# Two Helices on a Polar Rim: A Case Study in Recognising a Bacterial Phosphoesterase

The target is a phosphoesterase from Bacteria. Many enzymes of this class hold metal ions with clustered histidines and aspartates, and the surface here has that character: loops rich in histidine, aspartate and arginine, with few greasy footholds. A binder must bury some apolar surface, yet also satisfy charges and hydrogen-bonding groups that would otherwise lose their water for nothing. The binder is a minibinder of 85 residues.

Every structure and ranking below was computed by a prediction model, not measured, and real binding may differ.

Target sequence: MTRIGILSDTHLTSPSPWFLQQVQLAFGDCSIILHAGDLTDISILTAFEGKEVHAVHGNMCDTSSYRTLPTDKTITIEGYSIGLCHGAGVRHTIEERMWSLFPVADCIVYGHTHIAVNHRLAKTLFVNPGSFSNSGRYGAPGSYAILTIDEKGLNASLHRLADPWL

Starting binder sequence: SPEIKKMLLAKLNALQNEIDREIIRMYKSGEISEREFQRMRDASFELMDALVPEVLARFGSDPAGVDEFLREAKRAILEALRALR

Predicted starting complex, target first:
Amino acid sequence: MTRIGILSDTHLTSPSPWFLQQVQLAFGDCSIILHAGDLTDISILTAFEGKEVHAVHGNMCDTSSYRTLPTDKTITIEGYSIGLCHGAGVRHTIEERMWSLFPVADCIVYGHTHIAVNHRLAKTLFVNPGSFSNSGRYGAPGSYAILTIDEKGLNASLHRLADPWL
Amino acid sequence: SPEIKKMLLAKLNALQNEIDREIIRMYKSGEISEREFQRMRDASFELMDALVPEVLARFGSDPAGVDEFLREAKRAILEALRALR
Repeated sequence: MTRIGILSDTHLTSPSPWFLQQVQLAFGDCSIILHAGDLTDISILTAFEGKEVHAVHGNMCDTSSYRTLPTDKTITIEGYSIGLCHGAGVRHTIEERMWSLFPVADCIVYGHTHIAVNHRLAKTLFVNPGSFSNSGRYGAPGSYAILTIDEKGLNASLHRLADPWL
Repeated sequence: SPEIKKMLLAKLNALQNEIDREIIRMYKSGEISEREFQRMRDASFELMDALVPEVLARFGSDPAGVDEFLREAKRAILEALRALR
């Protein structure tokens, strides 16, 4: 069984103590990390040292992120094709736009809207982890996703960030 | 026409990106708080959700005048967003 951590829209200029704690809680047993953009600084990826990290830049990324990260990428994990991009632009028909970018992917991972998504259209799995932030909508903790590859195939689950007061 | 629809959607994506860049500029400069940033982001998506079908319906057969229409829409949206402060 392979577990892949998925996050997006962190909006941090450095890995805060809060961020490091949340990453350990959420992704401690994940060997692969996908970040769908809006970091904003490339230094936040140091939180995933020792893991296989794939990231793309978004609208909000700093110059260092733009110089280092692609706009989009396709990743193959255990024979599955995964499209990764931020999804900048209108949210109206965003999944149609993402699908045209990755027409043969088994899974498409995107961000941008801060709205968590886990569903299939035909055979293609669409995942948006939401915003990995403690200042999400209505002040609630944000969210992340876990992508699992096992004998049942490729599946995802959505999770809320841990409440630091519990 | 599919070609006109594709072109209109490209212009609408560009408009959302322009609005996003202005909101991000305000946040990174300290003009707005993180709460104001999130509120402006949410409002911009709501306003653009309403604008997209209007533009497709109005200009779907003939795109003449769409650039001026979108320029005025951008001004109105940014004005509405700044009023949320």

Two binder helices made the starting interface. Helix 1 ran along the target's Gly89–Val90 loop, with Asn13, Gln16 and Asn17, and on to the Asn59–Asp62 loop, with Asp20, Ile24 and Lys28. Helix 2 placed Phe37, Gln38 and Arg41 near the target's His11, His112 and His114, and lined up acids opposite Arg91 and Arg137. Each variant below is compared with the template, the best design so far.

## 1. E46D and R85Q

On helix 2, Glu46 formed a salt bridge with the target's Arg91. Arg85, at the binder's end, had no lasting target contact. The edits shortened the acid and neutralised the terminal arginine.

The variant ranked better than the starting design and became the template. Asp46 kept the salt bridge, and Gln85 still touched nothing. The contacts therefore do not explain the gain, nor do they show which edit mattered.

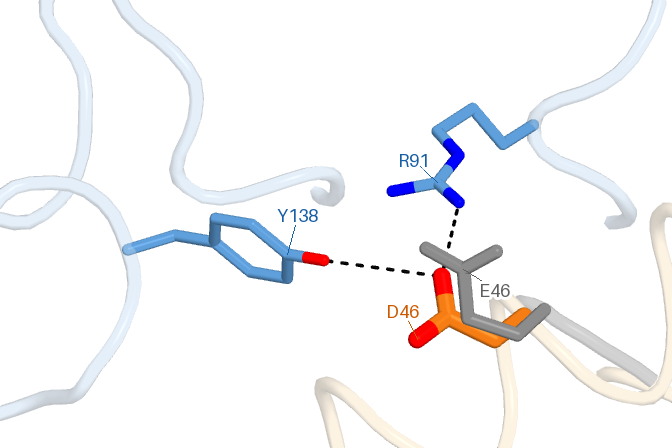
Close-up of E46D with the target's Arg91 and Tyr138; the old side chain is gray, the new one orange and the target's residues blue. In every panel, a dashed line is a polar contact in that particular model; the text counts only contacts that most of the models share.

## 2. N13S, F45L and D49A

Asn13 on helix 1 rested against the target's Gly89 and Arg97 and hydrogen-bonded to the backbone of Val90. On helix 2, Phe45 lay against Arg91, His112 and Thr113, while Asp49 paired with Arg91.

This variant scored far below the template, which stayed unchanged. Ser13 kept its bond to Val90 but lost Arg97, Leu45 lost Arg91, and Ala49 only grazed that arginine. A likely contributor is the missing charge at position 49, since alanine cannot form a salt bridge.

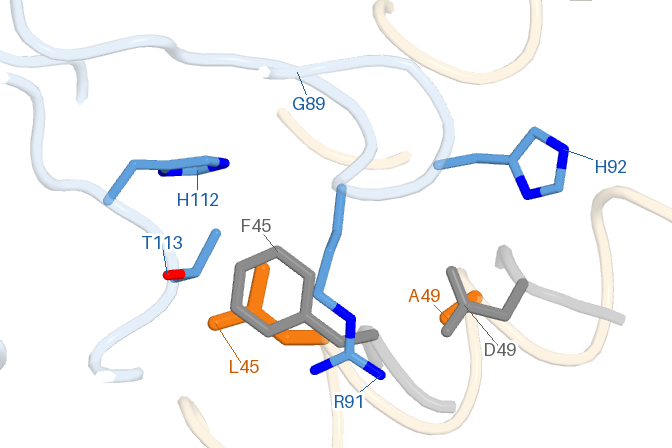
Close-up of F45L and D49A with the target's Gly89, Arg91, His92, His112 and Thr113.

## 3. D42E, D46S and V52I

All three positions lie on helix 2. Asp42 rested against the target's Tyr138, Asp46 held its salt bridge with Arg91, and Val52 sat against Val90 and His92. The edits lengthened an acid, replaced another with a small alcohol, and enlarged an apolar side chain.

The result underperformed the template in silico, and none of the edits was kept. Glu42 turned to Arg91 and lost Tyr138, Ser46 made only slight contact with Arg91, and Ile52 touched the same residues as valine had. Serine, short and uncharged, was probably a poor partner for the arginine.

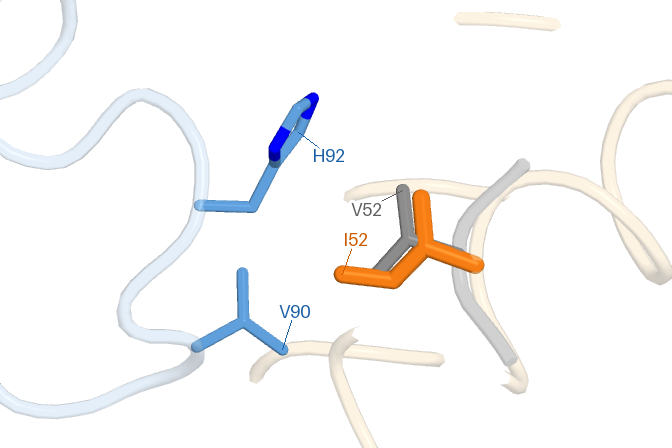
Close-up of V52I with the target's Val90 and His92.

## 4. K5Y, I24F and E34Q

Lys5, early in helix 1, had no steady contact. Further along, Ile24 sat against the target's Met60. Glu34 on helix 2 hydrogen-bonded to Ser133 and Ser135. The edits brought in two aromatic rings and removed a negative charge.

This variant outperformed the template in silico and replaced it, carrying all three edits forward. Phe24 reached Thr40, Met60, Cys61 and Asp62. Tyr5 made a light contact with His92 and Thr93, and Gln34 lost the serine bonds for loose contact with His11, Leu12 and Ser133. The larger ring at position 24 plausibly helped by covering more of the loop, though the edits were not separated.

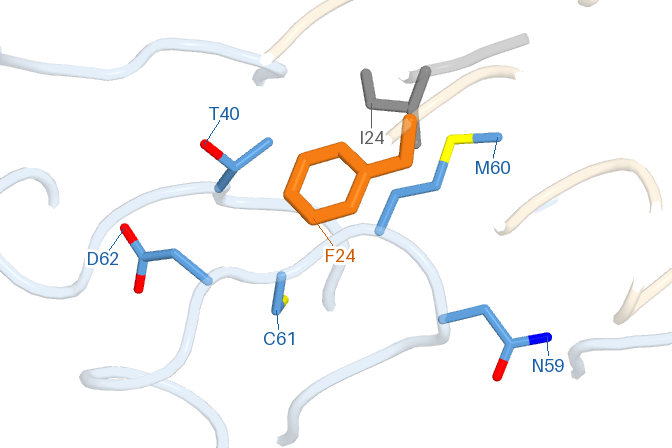
Close-up of I24F with the target's Thr40, Asn59, Met60, Cys61 and Asp62.

## 5. Q16N, F37Y and D42E

Gln16 on helix 1 lay on the target's Gly89 and Val90. On helix 2, Phe37 covered His11 and Met60, and Asp42 hydrogen-bonded to the backbone of Tyr138. The edits shortened an amide, added a hydroxyl to a ring and lengthened an acid.

The variant ranked worse, leaving the template in place. Asn16 gained a hydrogen bond to the backbone of Gly89, and Tyr37 gained one to His11. Glu42, however, lost Tyr138 and only brushed Arg137. As in the earlier variant with Glu42, the longer acid probably suited this spot less well than aspartate.

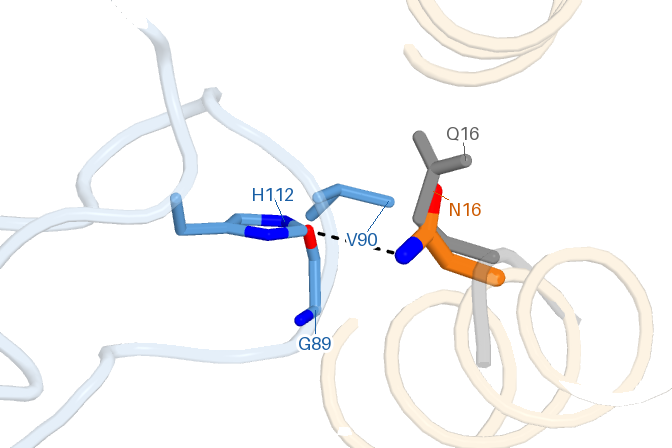
Close-up of Q16N with the target's Gly89, Val90 and His112.

## 6. L12I, N13T and F45I

Leu12 on helix 1 made slight contact with the target's Val90. Beside it, Asn13 hydrogen-bonded to that residue's backbone and rested on Gly89 and Arg97. Phe45 on helix 2 covered Arg91, His112 and Thr113. All three edits introduced side chains branched near the backbone.

The variant ranked far worse, and the template stood. Ile12 settled more fully on Val90, but Thr13 lost its hydrogen bond and Ile45 lost Thr113. Asp46 also lost its salt bridge with Arg91. The likeliest cost at position 13 was the loss of asparagine's polar amide.

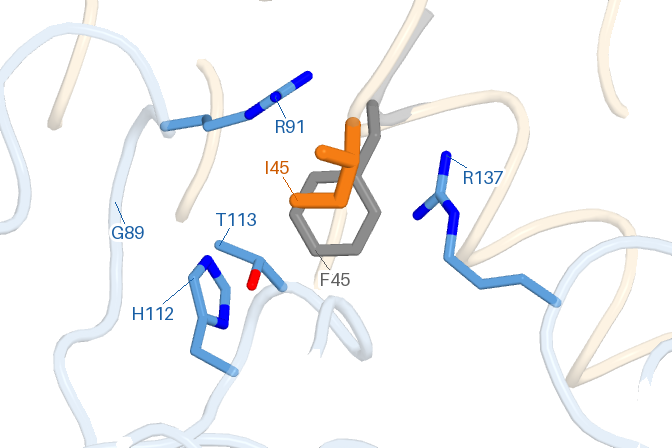
Close-up of F45I with the target's Gly89, Arg91, His112, Thr113 and Arg137.

## 7. F37L, F45L and D46N

On helix 2, Phe37 lay on the target's His11 and Met60, and Phe45 on Arg91, His112 and Thr113. Asp46 paired with Arg91 and hydrogen-bonded to Tyr138. Two rings became leucines, and an acid became its neutral amide.

This variant scored level with the template, so nothing was adopted. Both leucines touched the same residues as the phenylalanines. Asn46 still hydrogen-bonded to Arg91, which may have softened the loss of charge.

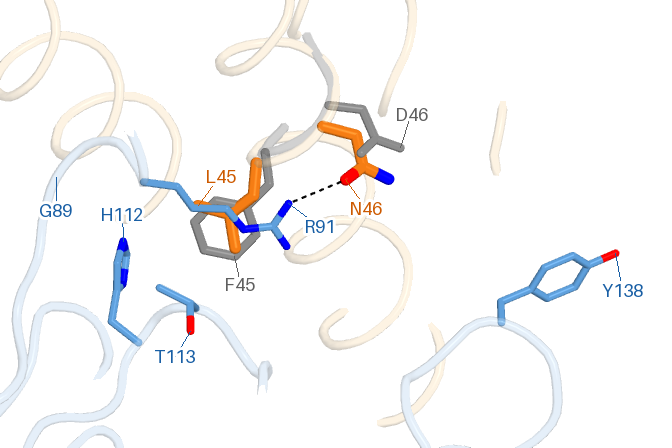
Close-up of F45L and D46N with the target's Gly89, Arg91, His112, Thr113 and Tyr138.

## 8. F37A, Q38D and R41E

These edits reworked one stretch of helix 2. Phe37 covered the target's His11 and Met60, Gln38 hydrogen-bonded to His114 and rested on Gly136, and Arg41 lay on Met60 while bonding to the backbone of His112. The edits removed a ring, added an acid and reversed a charge.

The variant ranked better and became the new template, with all three edits carried forward. Ala37 touched nothing steadily. Asp38 hydrogen-bonded to His11 and Ser135, and Glu41 to His114. Gln34 now bonded to the backbone of Thr10 and His11. The new polar contacts may account for the gain, but Glu41 also sat near the target's own acids, Asp9 and Asp38, where like charges should repel.

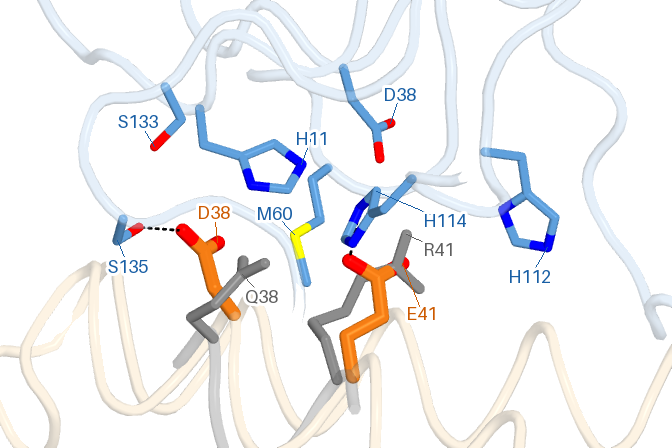
Close-up of Q38D and R41E with the target's His11, Asp38, Met60, His112, His114, Ser133 and Ser135.

## 9. N13L, F24L and F45I

Asn13 on helix 1 lay on the target's Gly89 and bonded to the backbone of Val90. Phe24 covered Thr40, Met60, Cys61 and Asp62, and Phe45 on helix 2 covered Arg91, His112 and Thr113. Each was exchanged for an aliphatic side chain.

The variant scored below the template, which was retained. Leu13 touched Gly89, Val90 and Arg97 but lost its hydrogen bond, Leu24 kept only Met60, and Ile45 lost Thr113. Replacing the broad ring at position 24 with a smaller side chain probably contributed.

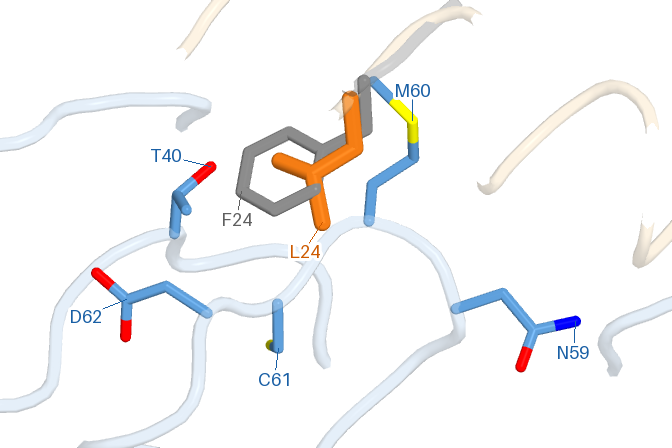
Close-up of F24L with the target's Thr40, Asn59, Met60, Cys61 and Asp62.

## 10. L9E and Q34I

Leu9 on helix 1 grazed the target's His92. Gln34 on helix 2 rested on His11 and hydrogen-bonded to the backbone of Thr10 and His11. One edit added an acid, and the other removed an amide.

The variant ranked worse and was set aside. Glu9 made only slight contact with Thr93. Ile34 still touched His11 but lost both backbone bonds, a likely cost because its side chain cannot hydrogen-bond.

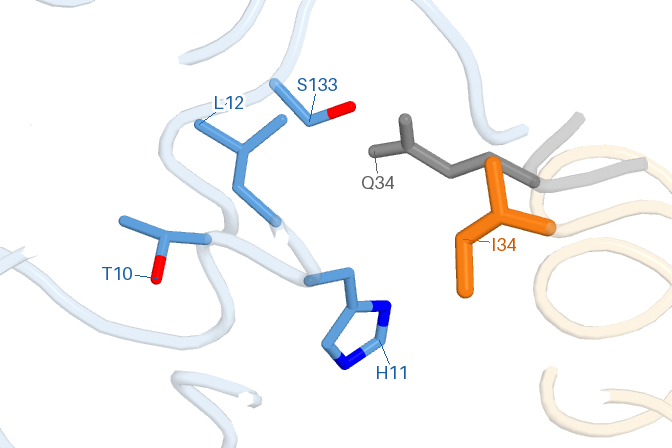
Close-up of Q34I with the target's Thr10, His11, Leu12 and Ser133.

## 11. N17M, Q34H and E41W

Asn17 on helix 1 hydrogen-bonded to the target's Asn59 and to the backbone of Gly89. On helix 2, Gln34 bonded to the backbone of Thr10 and His11, and Glu41 to His114. The edits placed a thioether, an imidazole and a large indole there.

The variant ranked far worse, and the template held. Trp41 spread over His11, Asp38, Met60 and His114. His34 kept its bond to the backbone of His11 and gained one to Ser135. Met17 lost its side chain's hydrogen bonds, a plausible penalty on so polar a surface.

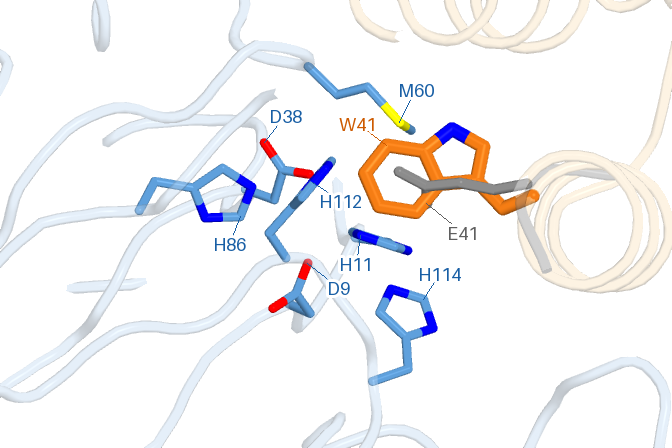
Close-up of E41W with the target's Asp9, His11, Asp38, Met60, His86, His112 and His114.

## 12. N17H, F24I and Q34L

Asn17 and Phe24 sat on helix 1, the former bonded to the target's Asn59 and the backbone of Gly89, the latter covering Thr40, Met60, Cys61 and Asp62. On helix 2, Gln34 bonded to the backbone of Thr10 and His11.

This variant fell far below the template in the ranking. His17 kept neither hydrogen bond and rested on Ala88, Ile24 touched Asn59 and Met60, and Leu34 kept only its contact with His11. Leucine's inability to hydrogen-bond probably counted against it.

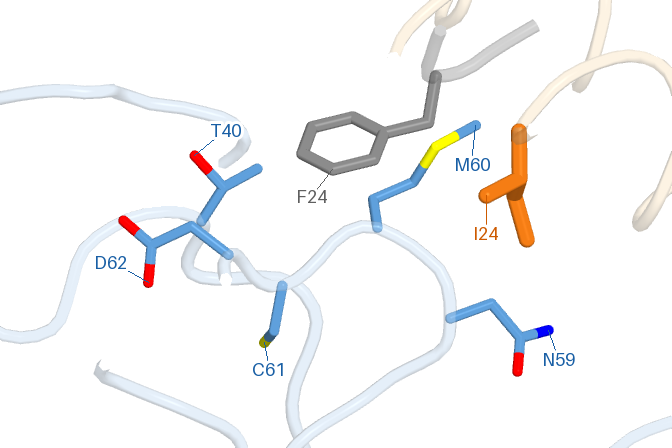
Close-up of F24I with the target's Thr40, Asn59, Met60, Cys61 and Asp62.

## 13. R21M, F24L and D42H

Arg21 on helix 1 grazed the target's Asn59, and nearby Phe24 covered the Thr40 and Met60–Asp62 region. Asp42 on helix 2 hydrogen-bonded to His114 and the backbone of Tyr138, and lay against Arg137.

The variant underperformed in silico, so the template was unchanged. Met21 touched Asn59 and Tyr66 lightly, and Leu24 kept only Met60. His42 still bonded to His114 but lost Tyr138. It also lacked aspartate's full negative charge, a probable disadvantage beside Arg137.

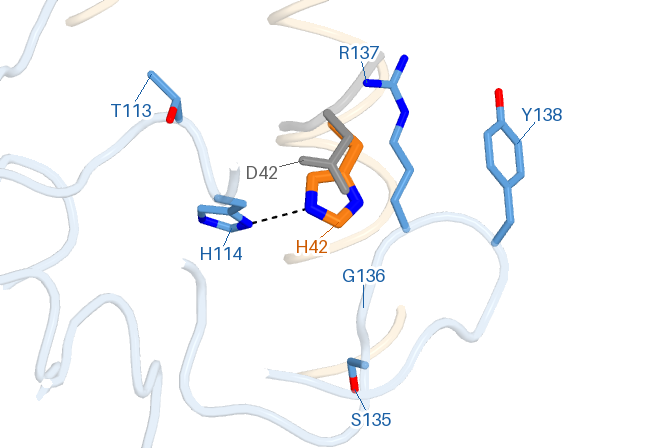
Close-up of D42H with the target's Thr113, His114, Ser135, Gly136, Arg137 and Tyr138.

## 14. L9Q, N13Q and R35K

On helix 1, Leu9 grazed the target's His92, while Asn13 lay on Gly89 and bonded to the backbone of Val90. Arg35 on helix 2 touched Ser135 lightly. The edits were a polar swap, a longer amide and a change of one basic residue for another.

The variant ranked far worse than the template. Gln9 lost its contact, and Lys35 settled against Ser135. Gln13 kept the bond to Val90 and reached Arg97, but left Gly89. These modest changes do not explain so large a drop.

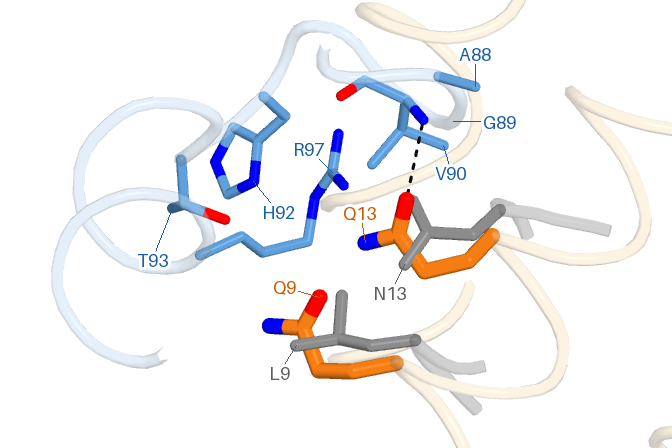
Close-up of L9Q and N13Q with the target's Ala88, Gly89, Val90, His92, Thr93 and Arg97.

## 15. N13G, R21K and E41L

Asn13 on helix 1 bonded to the backbone of the target's Val90, and Arg21 grazed Asn59. Glu41 on helix 2 hydrogen-bonded to His114 while lying near the target's Asp9 and Asp38. The edits removed a side chain, swapped one base for another and replaced an acid with an aliphatic residue.

The variant scored far below the template. Gly13 had only slight contact with Gly89 and Val90, Lys21 rested on Asn59, and Leu41 sat on Met60 and His114. Losing the side-chain hydrogen bonds at positions 13 and 41 probably hurt.

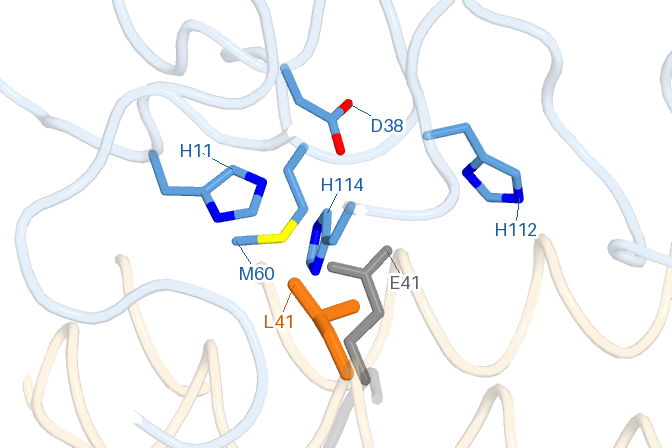
Close-up of E41L with the target's His11, Asp38, Met60, His112 and His114.

## 16. L12Q, F24I and D38N

Leu12 on helix 1 grazed the target's Val90, and Phe24 covered Thr40, Met60, Cys61 and Asp62. On helix 2, the binder's Asp38 hydrogen-bonded to His11 and Ser135.

The variant ranked far worse, and the template remained. Gln12 still grazed Val90, and Asn38 kept both hydrogen bonds. Ile24 lost Cys61 and Asp62, consistent with its smaller size, but the contacts alone do not account for the scale of the fall.

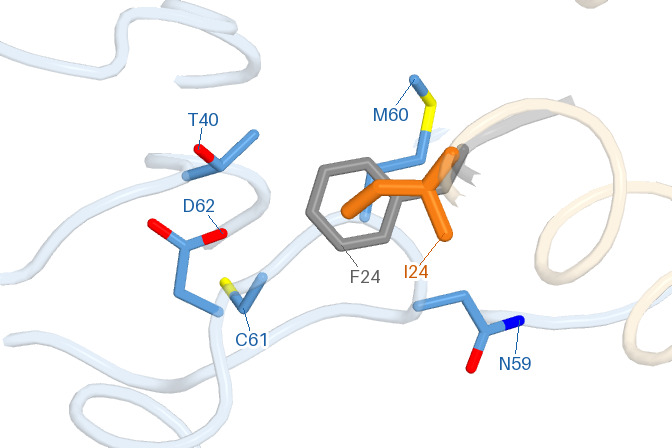
Close-up of F24I with the target's Thr40, Asn59, Met60, Cys61 and Asp62.

## 17. E41D and D42G

Glu41 and Asp42 were neighbours on helix 2. Both hydrogen-bonded to the target's His114, and Asp42 also bonded to the backbone of Tyr138 and lay against Arg137. The edits shortened one acid and removed the other's side chain.

The variant ranked worse than the template. Asp41 lost His114 and rested on Met60, while Gly42 only brushed Arg137. With no side chain at position 42, the loss of its polar contacts is a likely reason.

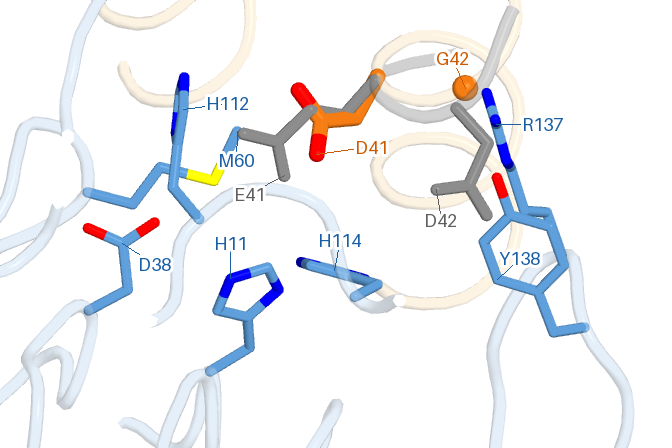
Close-up of E41D and D42G with the target's His11, Asp38, Met60, His112, His114, Arg137 and Tyr138.

## The best design

The best design overall was the template set by the variant with F37A, Q38D and R41E. It also carried E46D, R85Q, K5Y, I24F and E34Q, and it ranked far better than the starting design.

Final binder sequence: SPEIYKMLLAKLNALQNEIDREIFRMYKSGEISQREADRMEDASFDLMDALVPEVLARFGSDPAGVDEFLREAKRAILEALRALQ

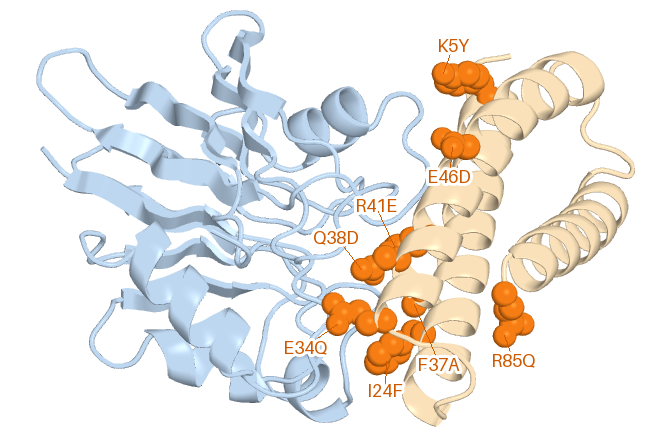
The whole final complex, target pale blue and binder pale orange, with side chains that differ from the start as orange spheres.

## What this target wants from a binder

The predictions favor a binder that meets this rim with specific polar groups and a few well-placed apolar ones. On helix 1, they favor asparagine at position 13, beside the target's Gly89 and Val90: serine, threonine, leucine, glutamine and glycine all appeared in lower-ranked variants, though never alone. Asparagine at 17 follows the same pattern against methionine and histidine. At position 24, a broad aromatic ring over Met60 and its neighbours is favored over leucine or isoleucine.

On helix 2, glutamine at 34 is favored for bonding to the backbone of Thr10 and His11, and isoleucine, leucine and histidine all accompanied losses. Aspartate at 42, near His114, Arg137 and Tyr138, ranked above glutamate, histidine and glycine. Aspartate at 38 and glutamate at 41 arrived together in a gain, so their separate merits are unknown, and Glu41's closeness to the target's acids remains a puzzle. Opposite Arg91, acids at 46 and 49 look sensible, although asparagine at 46 appeared in a variant that held level.

Some positions look more forgiving. Leucines at 37 and 45 came together in that same level variant, and alanine at 37 was part of a gain; isoleucine at 45 appeared only in losses. What the predictions advise against is trading hydrogen-bonding side chains for greasy ones on this rim, even when the new side chain touches more of the target, as tryptophan at 41 did. Since edits nearly always came in groups, these are preferences to test one at a time, not settled rules.